# An antibody Fv against a Bacillaceae DUF1659 protein

The surface this antibody covers on its target, a DUF1659 domain-containing protein from Bacillaceae, is built mostly of β-strands, with a run of basic side chains beside a hydrophobic patch. All structures and binding effects described here are predicted by computation rather than measured.

Target: MAISNPFDTNVQLVFDAGVDGEGKPVFKKRTYSNFKTDSTPDQIYQVAQALSSLNNLPLYSVQRVDKHEIVE

Starting design: VH: QVQLVQSGGGLVQPGGSLRVSCAASGFTLNDYFMDWVRQAPGKGFEWVGRSKNKADNYTTEYAASVRGRFTISRHTSEDLLYLELNTVKTEDTAVYFCAREQGEYFGDGYILTGFDIWGQGTMVTVSS VL: DIQMTQSPSSVSASVGDRVIITCRASQGDNIEVAWYQQKPGRAPRLLIYDAIFLQSGVPSRFSGRGSGTEFTLTINSLQPEDFATYYCQQNEVVPLTFGGGTKVEIK

A model of the two together, with the target as the first chain:
Amino acid sequence: MAISNPFDTNVQLVFDAGVDGEGKPVFKKRTYSNFKTDSTPDQIYQVAQALSSLNNLPLYSVQRVDKHEIVE
Amino acid sequence: QVQLVQSGGGLVQPGGSLRVSCAASGFTLNDYFMDWVRQAPGKGFEWVGRSKNKADNYTTEYAASVRGRFTISRHTSEDLLYLELNTVKTEDTAVYFCAREQGEYFGDGYILTGFDIWGQGTMVTVSS
Amino acid sequence: DIQMTQSPSSVSASVGDRVIITCRASQGDNIEVAWYQQKPGRAPRLLIYDAIFLQSGVPSRFSGRGSGTEFTLTINSLQPEDFATYYCQQNEVVPLTFGGGTKVEIK
Repeated sequence: MAISNPFDTNVQLVFDAGVDGEGKPVFKKRTYSNFKTDSTPDQIYQVAQALSSLNNLPLYSVQRVDKHEIVE
Repeated sequence: QVQLVQSGGGLVQPGGSLRVSCAASGFTLNDYFMDWVRQAPGKGFEWVGRSKNKADNYTTEYAASVRGRFTISRHTSEDLLYLELNTVKTEDTAVYFCAREQGEYFGDGYILTGFDIWGQGTMVTVSS
Repeated sequence: DIQMTQSPSSVSASVGDRVIITCRASQGDNIEVAWYQQKPGRAPRLLIYDAIFLQSGVPSRFSGRGSGTEFTLTINSLQPEDFATYYCQQNEVVPLTFGGGTKVEIK
């Protein structure tokens, strides 16, 4: 029976950066690597909130991207 | 088969004018931000400018080196993008590429992620 | 304006080698980066977007890493079709700017 082994976890954060001179919303996307593959959603969101506080930009979204190896 | 096919180009004297064209096939040009990027012989790339899509009224932005001299425009019903080079200088000698933006929307906000489709390039030579 | 500095400017390598290309931004904090491949006489091809994600149709031997102002493109097992010039590009701030390129040559 095949099993799935996670080996790489990356997180994309999208921050609300206000509006431009034409009044259009501005967003900043940041990709962070080297998360532990066993990180929980609560742990990831806690890190995202800390990053939001440090750069003083509200979070718009938090996305997790995992890679898995399928083995027998 | 999504592609961009370029035409125009050639030799022009300093101070002269030239138009290069970019035709879309397999997609609707009006839906995309489109860019011009140039590459001088044996050199890297320089972004020339951008035309936003229909939703943003096709507004344009230019690199400082070409602002006031170059104009990006569209023929919206024909899926054509143009670059008009005016008052050209020898420094404008390059292969000119049109490129389609790959982007993401967050509400009305837009984030460019890369140029996913490129034209084949058009050589413009500015020489006396 | 954000300047993008690539290193090395060229590398001589054999089929099967691992090649690592570095790109640094002069300013900004965790900017967005794309990577392109260009063969002579041809248009560039998008390889990597958002610093780490493979564009559709790009072989898995290509990978991107990085954050902040420093980014790498890795080719894990160089193939004959990978001999080309590679460029990074920042996508966050107009004017959009490219690295100076890294030429990967057959040894």

Numbering is sequential along each chain. Residues labelled heavy or light belong to the antibody. Each mutant is compared with the parent, the best design up to that point.

## The CDR-H3 tip and CDR-L2

The first mutant is heavy Asp108→Val + light Asp50→Tyr. Heavy Asp108 rests on target Pro25, while light Asp50 hydrogen-bonds to target Gln12 and forms a salt bridge with Lys29. Computed binding is far weaker. No reliable complex emerges; a bulky, neutral ring may suit the lysine poorly, but either substitution could be responsible.

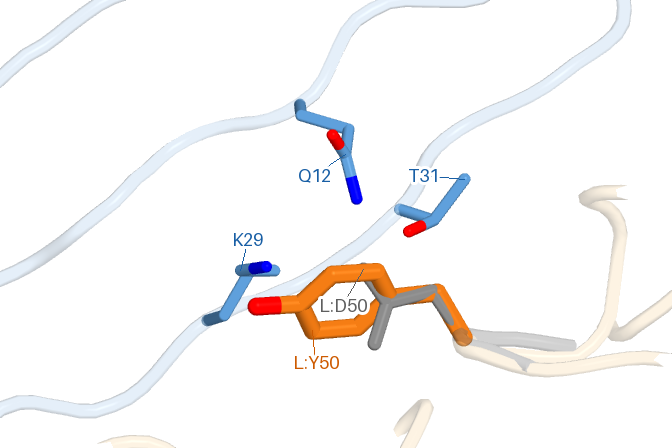
Light Asp50→Tyr overlaid on the parent complex near target Gln12, Lys29 and Thr31, with the old side chain gray, the new orange and target residues blue. Dashes in these pictures mark polar contacts in a single prediction; the discussion ignores those that don't recur across predictions.

Light Asp50→Gln alone changes the same partner of target Gln12 and Lys29. Predicted binding worsens greatly, and the mutant has no dependable placement. Glutamine is both uncharged and longer, and either property could disturb the fit.

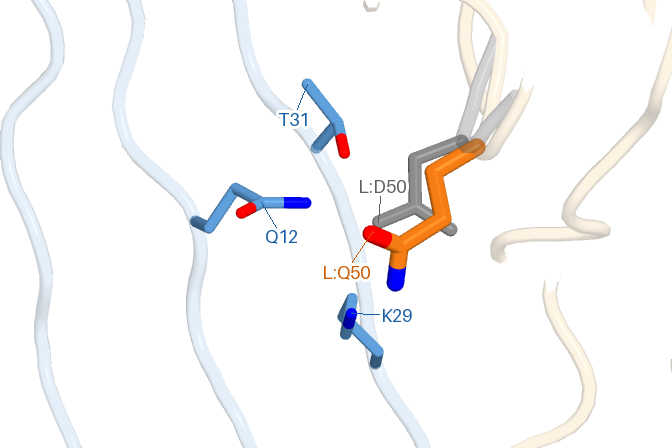
Light Asp50→Gln overlaid on the parent complex near target Gln12, Lys29 and Thr31.

Heavy Asp108→Phe + Gly109→Arg alters the residue on target Pro25 and a glycine that grazes Pro25 and Phe27. The expected result is a steep decline in binding. The model finds no convincing arrangement, perhaps because the loop lacks room for such large side chains.

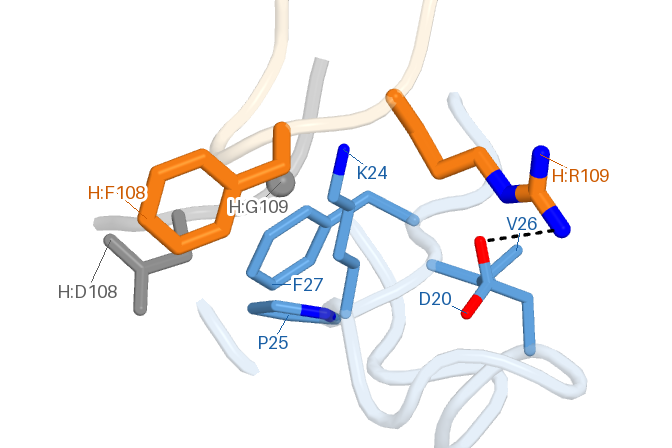
Heavy Asp108→Phe + Gly109→Arg with target Asp20, Lys24, Pro25, Val26 and Phe27.

Heavy Asp108→Ser + Tyr110→Phe again changes the contact with target Pro25, along with a tyrosine that has no lasting target contact. The calculation gives tighter binding, and this mutant becomes the parent. Ser108 only brushes the proline and Phe110 finds no steady partner, so contacts leave the gain unexplained.

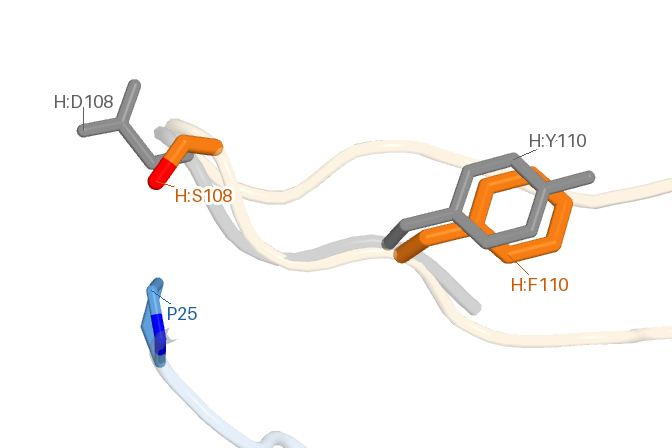
Heavy Asp108→Ser + Tyr110→Phe with target Pro25.

## The hydrophobic patch

In heavy Phe106→Asp + Ile111→Tyr, the original phenylalanine lies against target Val14, Phe27, Lys29 and Tyr60, and the isoleucine against Phe27. Modelled binding worsens greatly. Asp106 merely skims target Gln63, while Tyr111 meets Phe27 and Lys29. Contacts form elsewhere, but the salt bridges from heavy Asp56 to target Lys24 and heavy Glu104 to target Lys29 disappear. A carboxylate probably suits this nonpolar patch poorly, although the tyrosine may contribute.

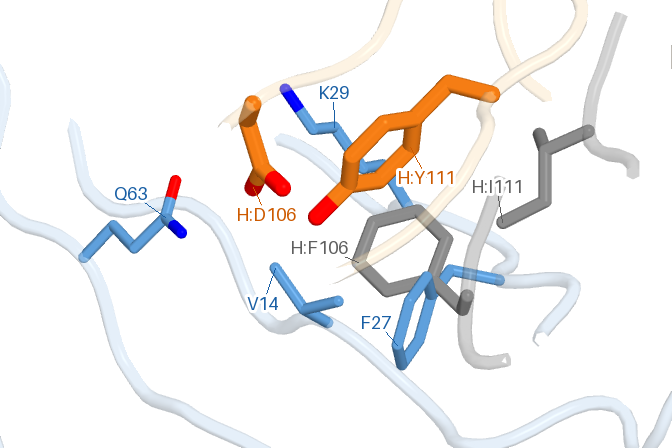
Heavy Phe106→Asp + Ile111→Tyr near target Val14, Phe27, Lys29 and Gln63, with the parent overlaid on the mutant complex.

## CDR-L1 and the basic strand

Light Glu32→Asn replaces a residue that hydrogen-bonds to target Thr31, including its backbone. No real shift in binding is predicted, and the parent stays. Asn32 bonds to the backbone of target Lys29 instead, while light Asn30 takes up the Thr31 backbone. The loop seems able to trade hydrogen bonds at little cost.

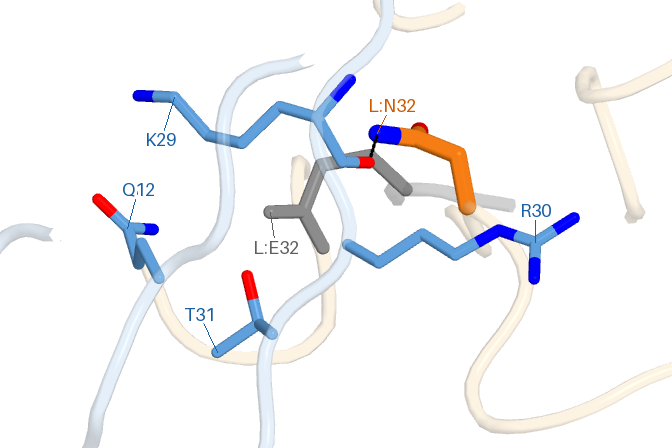
Light Glu32→Asn with target Gln12, Lys29, Arg30 and Thr31.

Light Asn30→Gly removes a side chain lying against target Arg30, at a position that also binds it through a backbone hydrogen bond. Computed binding is tighter, and the substitution is carried forward. The hydrogen bond survives without the packing, suggesting that glycine lets the loop settle with less strain.

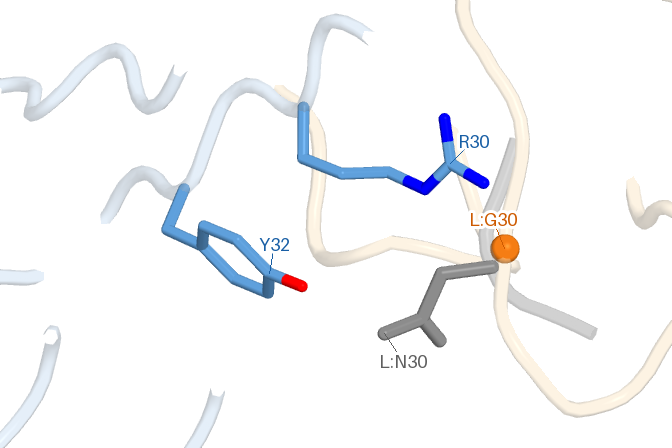
Light Asn30→Gly with target Arg30 and Tyr32.

## The hydrophobic patch and light-chain loops

Heavy Phe106→Thr + light Ile31→Glu replaces the ring on target Val14, Phe27 and Tyr60 and an isoleucine in glancing contact with Lys29 and Arg30. Predicted binding falls sharply, with no trustworthy complex. Threonine may cover too little of the patch, or glutamate may unsettle CDR-L1.

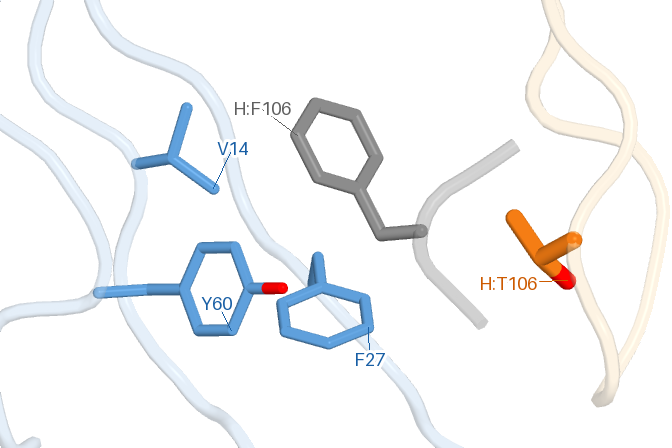
Heavy Phe106→Thr overlaid on the parent complex near target Val14, Phe27 and Tyr60.

Light Asp50→Gln returns in the current parent, where the aspartate packs and pairs with target Lys29 and makes a backbone hydrogen bond with Thr31. Introduce it and binding is expected to decline. Gln50 still lies against Lys29 and hydrogen-bonds to it, with backbone bonds to target Gln12 and Thr31, but the salt bridge is gone. Lost charge and added length both remain plausible causes.

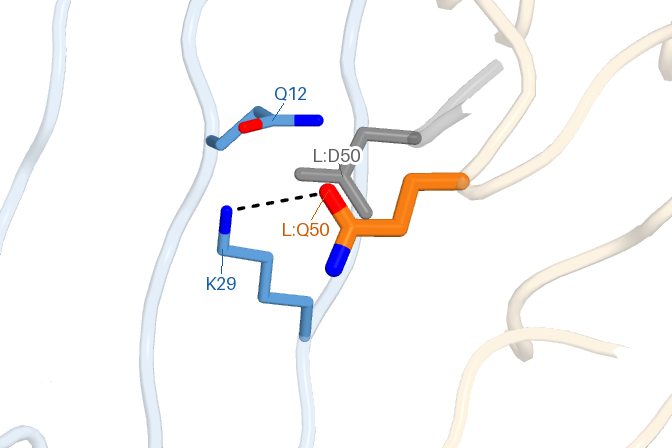
Light Asp50→Gln with target Gln12 and Lys29.

Light Val93→Asp, in CDR-L3, changes a residue with no persistent target contact. Computed binding is essentially unaltered, so the valine stays. Asp93 and light Glu92 each gain a salt bridge to target Lys28; the cost of stripping water from these charges may cancel their attraction.

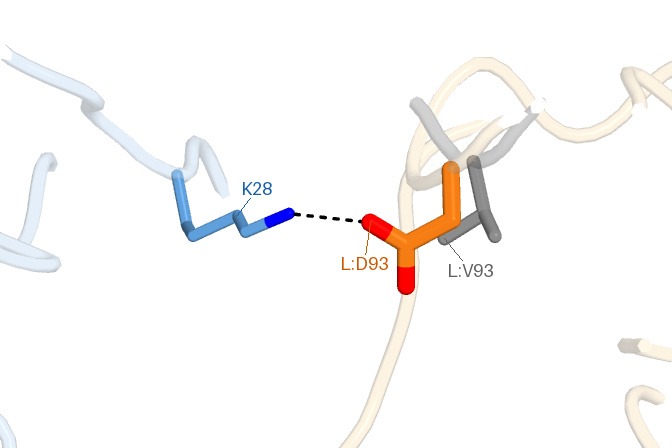
Light Val93→Asp with target Lys28.

## CDR-H2 and CDR-L3

Heavy Asp56→Lys + light Glu92→Arg reverses two charges. Heavy Asp56 has no steady partner in this parent, whereas light Glu92 leans on target Lys28 and pairs with Arg30. Modelled binding worsens greatly, and no credible placement is found. Repulsion from the basic strand is a likely reason, though neither substitution is tested alone.

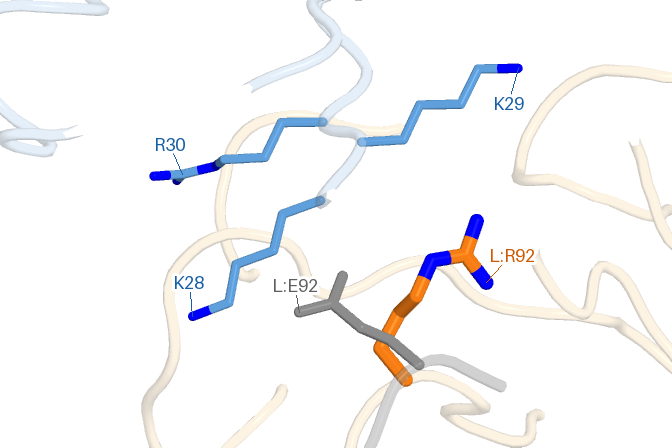
Light Glu92→Arg with target Lys28, Lys29 and Arg30.

## CDR-H3 and the flanking light-chain loops

Heavy Glu101→Met + light Phe53→Thr changes a CDR-H3 residue without stable target contact and a CDR-L2 ring resting on target Gln12 and Val65. The prediction is an improvement in binding, making this the new parent. Met101 also stays clear of the target, Thr53 just grazes Gln12, and light Glu92 stops packing against target Lys28. The ring is evidently dispensable here, but these contacts do not account for the gain.

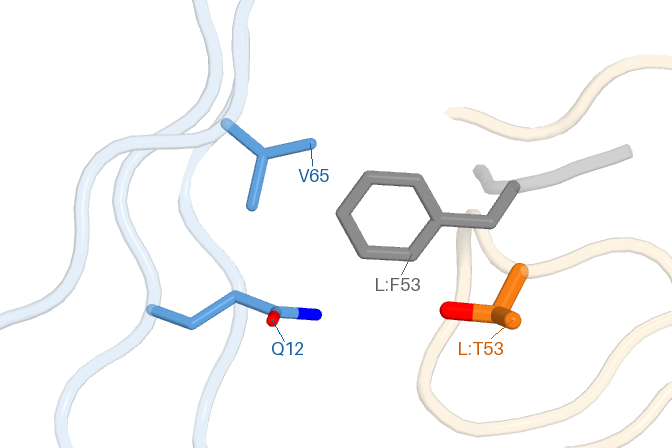
Light Phe53→Thr with target Gln12 and Val65.

In heavy Ile111→Leu + light Asp29→Glu, the isoleucine sits on target Phe27 and Lys29, and the aspartate lightly touches Arg30, Leu54 and Asn55. Computed binding is about unaltered, and the parent is retained. Leu111 keeps the same partners, Glu29 skims target Asn55 and Asn56, and heavy Phe110 leaves target Lys24. Both substitutions preserve side-chain chemistry, which probably explains the tolerance.

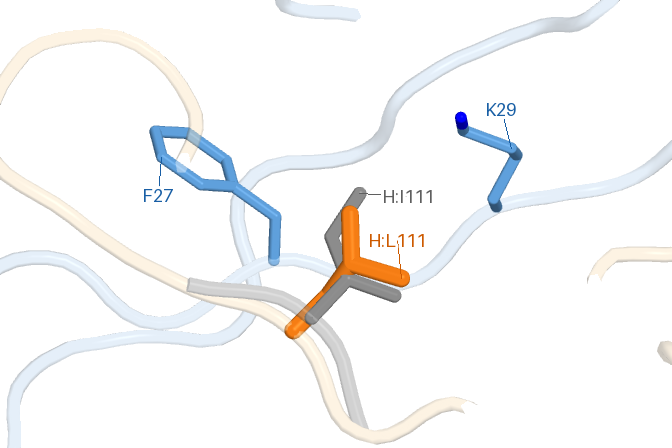
Heavy Ile111→Leu with target Phe27 and Lys29.

## Around target Gly21 and Arg30

Heavy Asp56→Lys + light Gly30→Gln involves an aspartate now hydrogen-bonded to the backbone of target Gly21 and the glycine bonded to target Arg30. Predicted binding worsens greatly. Lys56 pairs with target Asp20, and Gln30 keeps its backbone bond while engaging target Tyr32, as does light Ser67. However, heavy Ala55 loses target Gly21 and Glu22, and heavy Phe106 loses target Ser61. The new contacts may come at the price of a poorer overall fit.

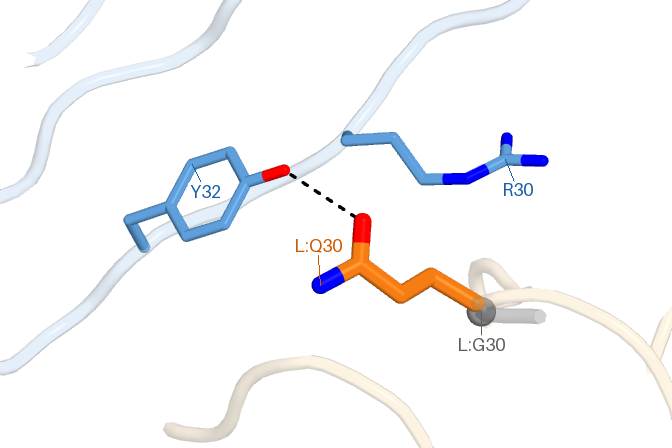
Light Gly30→Gln near target Arg30 and Tyr32, with the parent overlaid on the mutant complex.

Heavy Asp56→Gln + Gly109→Ile changes the same partner of target Gly21 and a glycine skirting target Lys24, Pro25 and Phe27. A steep decline in binding is expected, and the complex cannot be modelled with assurance. Isoleucine may crowd the loop, as arginine may have earlier, but the lost aspartate could also matter.

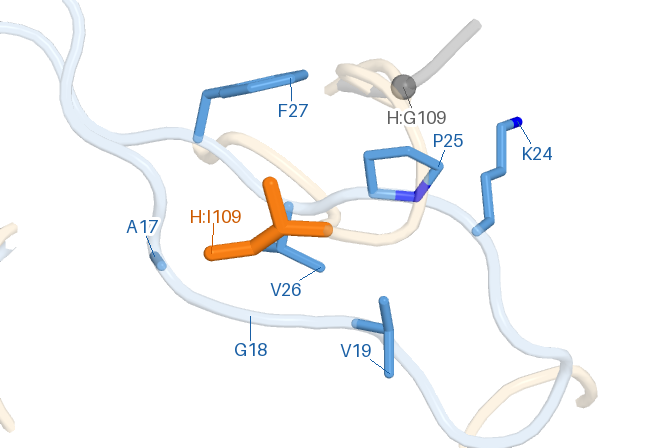
Heavy Gly109→Ile overlaid on the parent complex near target Ala17, Gly18, Val19, Lys24, Pro25, Val26 and Phe27.

## Along target Phe27 to Arg30

Heavy Ile111→Thr + light Glu92→Asp shortens the residue on target Phe27 and Lys29 and the acid paired with Lys28 and Arg30. Computed binding hardly changes, and the parent stays. Thr111 retains its packing; Asp92 keeps the Arg30 salt bridge and a backbone bond with Lys28, but loses the Lys28 ion pair. That pair appears expendable.

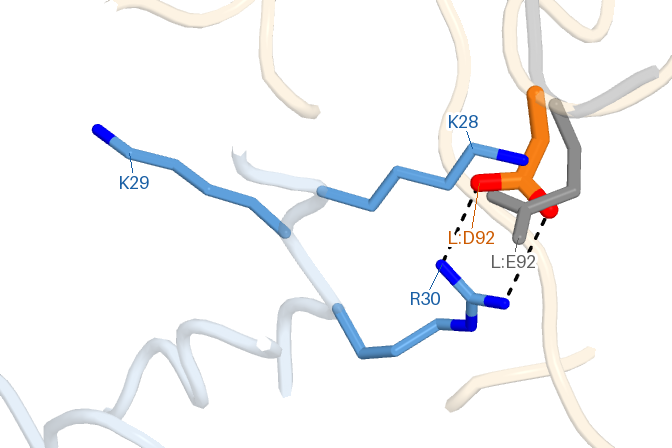
Light Glu92→Asp with target Lys28, Lys29 and Arg30.

Heavy Phe106→Gln + light Asp50→Asn replaces the ring spanning target Val14, Phe27, Tyr60, Ser61 and Gln63 and the acid paired with Lys29. Predicted binding holds, and neither substitution is adopted. Gln106 lies on Phe27 and hydrogen-bonds to Gln63, perhaps offsetting lost packing. Asn50 gives up the salt bridge but preserves its Lys29 packing and backbone bonds with target Gln12 and Thr31. Since glutamine at light 50 fares poorly, length may matter more than charge there.

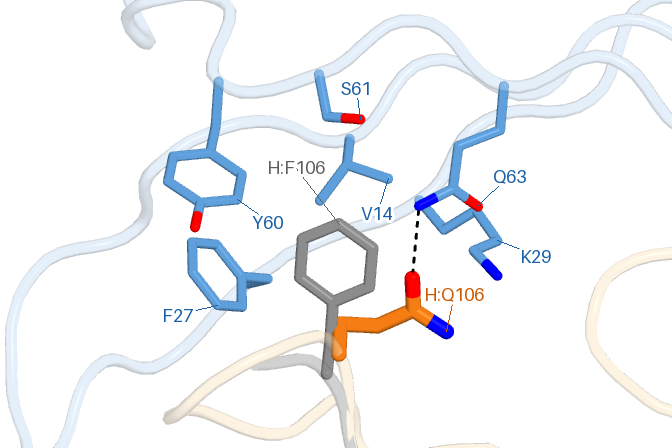
Heavy Phe106→Gln with target Val14, Phe27, Lys29, Tyr60, Ser61 and Gln63.

## The assembled interface

The best design combines heavy Glu101→Met + Asp108→Ser + Tyr110→Phe with light Asn30→Gly + Phe53→Thr. It is predicted to bind far better than the starting design, through a confidently modelled interface.

Final design: VH: QVQLVQSGGGLVQPGGSLRVSCAASGFTLNDYFMDWVRQAPGKGFEWVGRSKNKADNYTTEYAASVRGRFTISRHTSEDLLYLELNTVKTEDTAVYFCARMQGEYFGSGFILTGFDIWGQGTMVTVSS VL: DIQMTQSPSSVSASVGDRVIITCRASQGDGIEVAWYQQKPGRAPRLLIYDAITLQSGVPSRFSGRGSGTEFTLTINSLQPEDFATYYCQQNEVVPLTFGGGTKVEIK

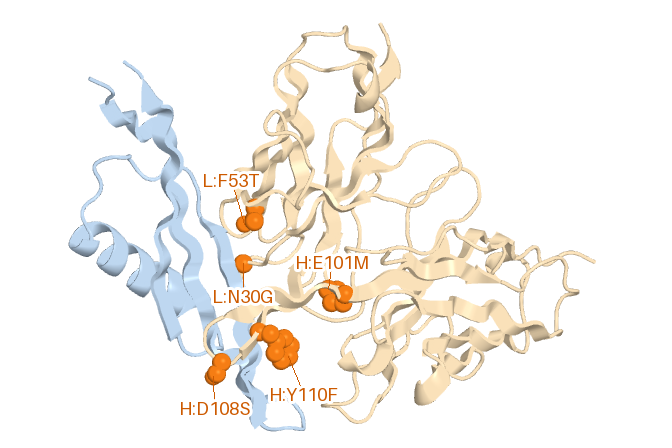
The final complex, with the target pale blue, the antibody pale orange and side chains that differ from the start as orange spheres.

The predictions favor acidic partners along the target's basic strand: heavy Glu104 and light Asp50 at Lys29, and light Glu92 at Lys28 and Arg30. Light 50 appears to need a short polar side chain, and an extra acid at light 93 brings no clear benefit. Backbone hydrogen bonds also carry the interface, including those from light Gly30 to target Arg30 and heavy Phe110 to target Pro25 and Phe27.

Around target Phe27, the models favor nonpolar cover from heavy Phe106 and Ile111. In paired substitutions, glutamine is tolerated at heavy 106, and leucine or threonine at heavy 111. Small residues are favored at light 30 and are compatible with heavy 108 and light 53.

The clearest substitution to avoid is glutamine at light 50. Evidence from paired substitutions also cautions against bulk at heavy 108 and 109, aspartate or threonine at heavy 106, a positive charge at light 92, and replacing heavy Asp56.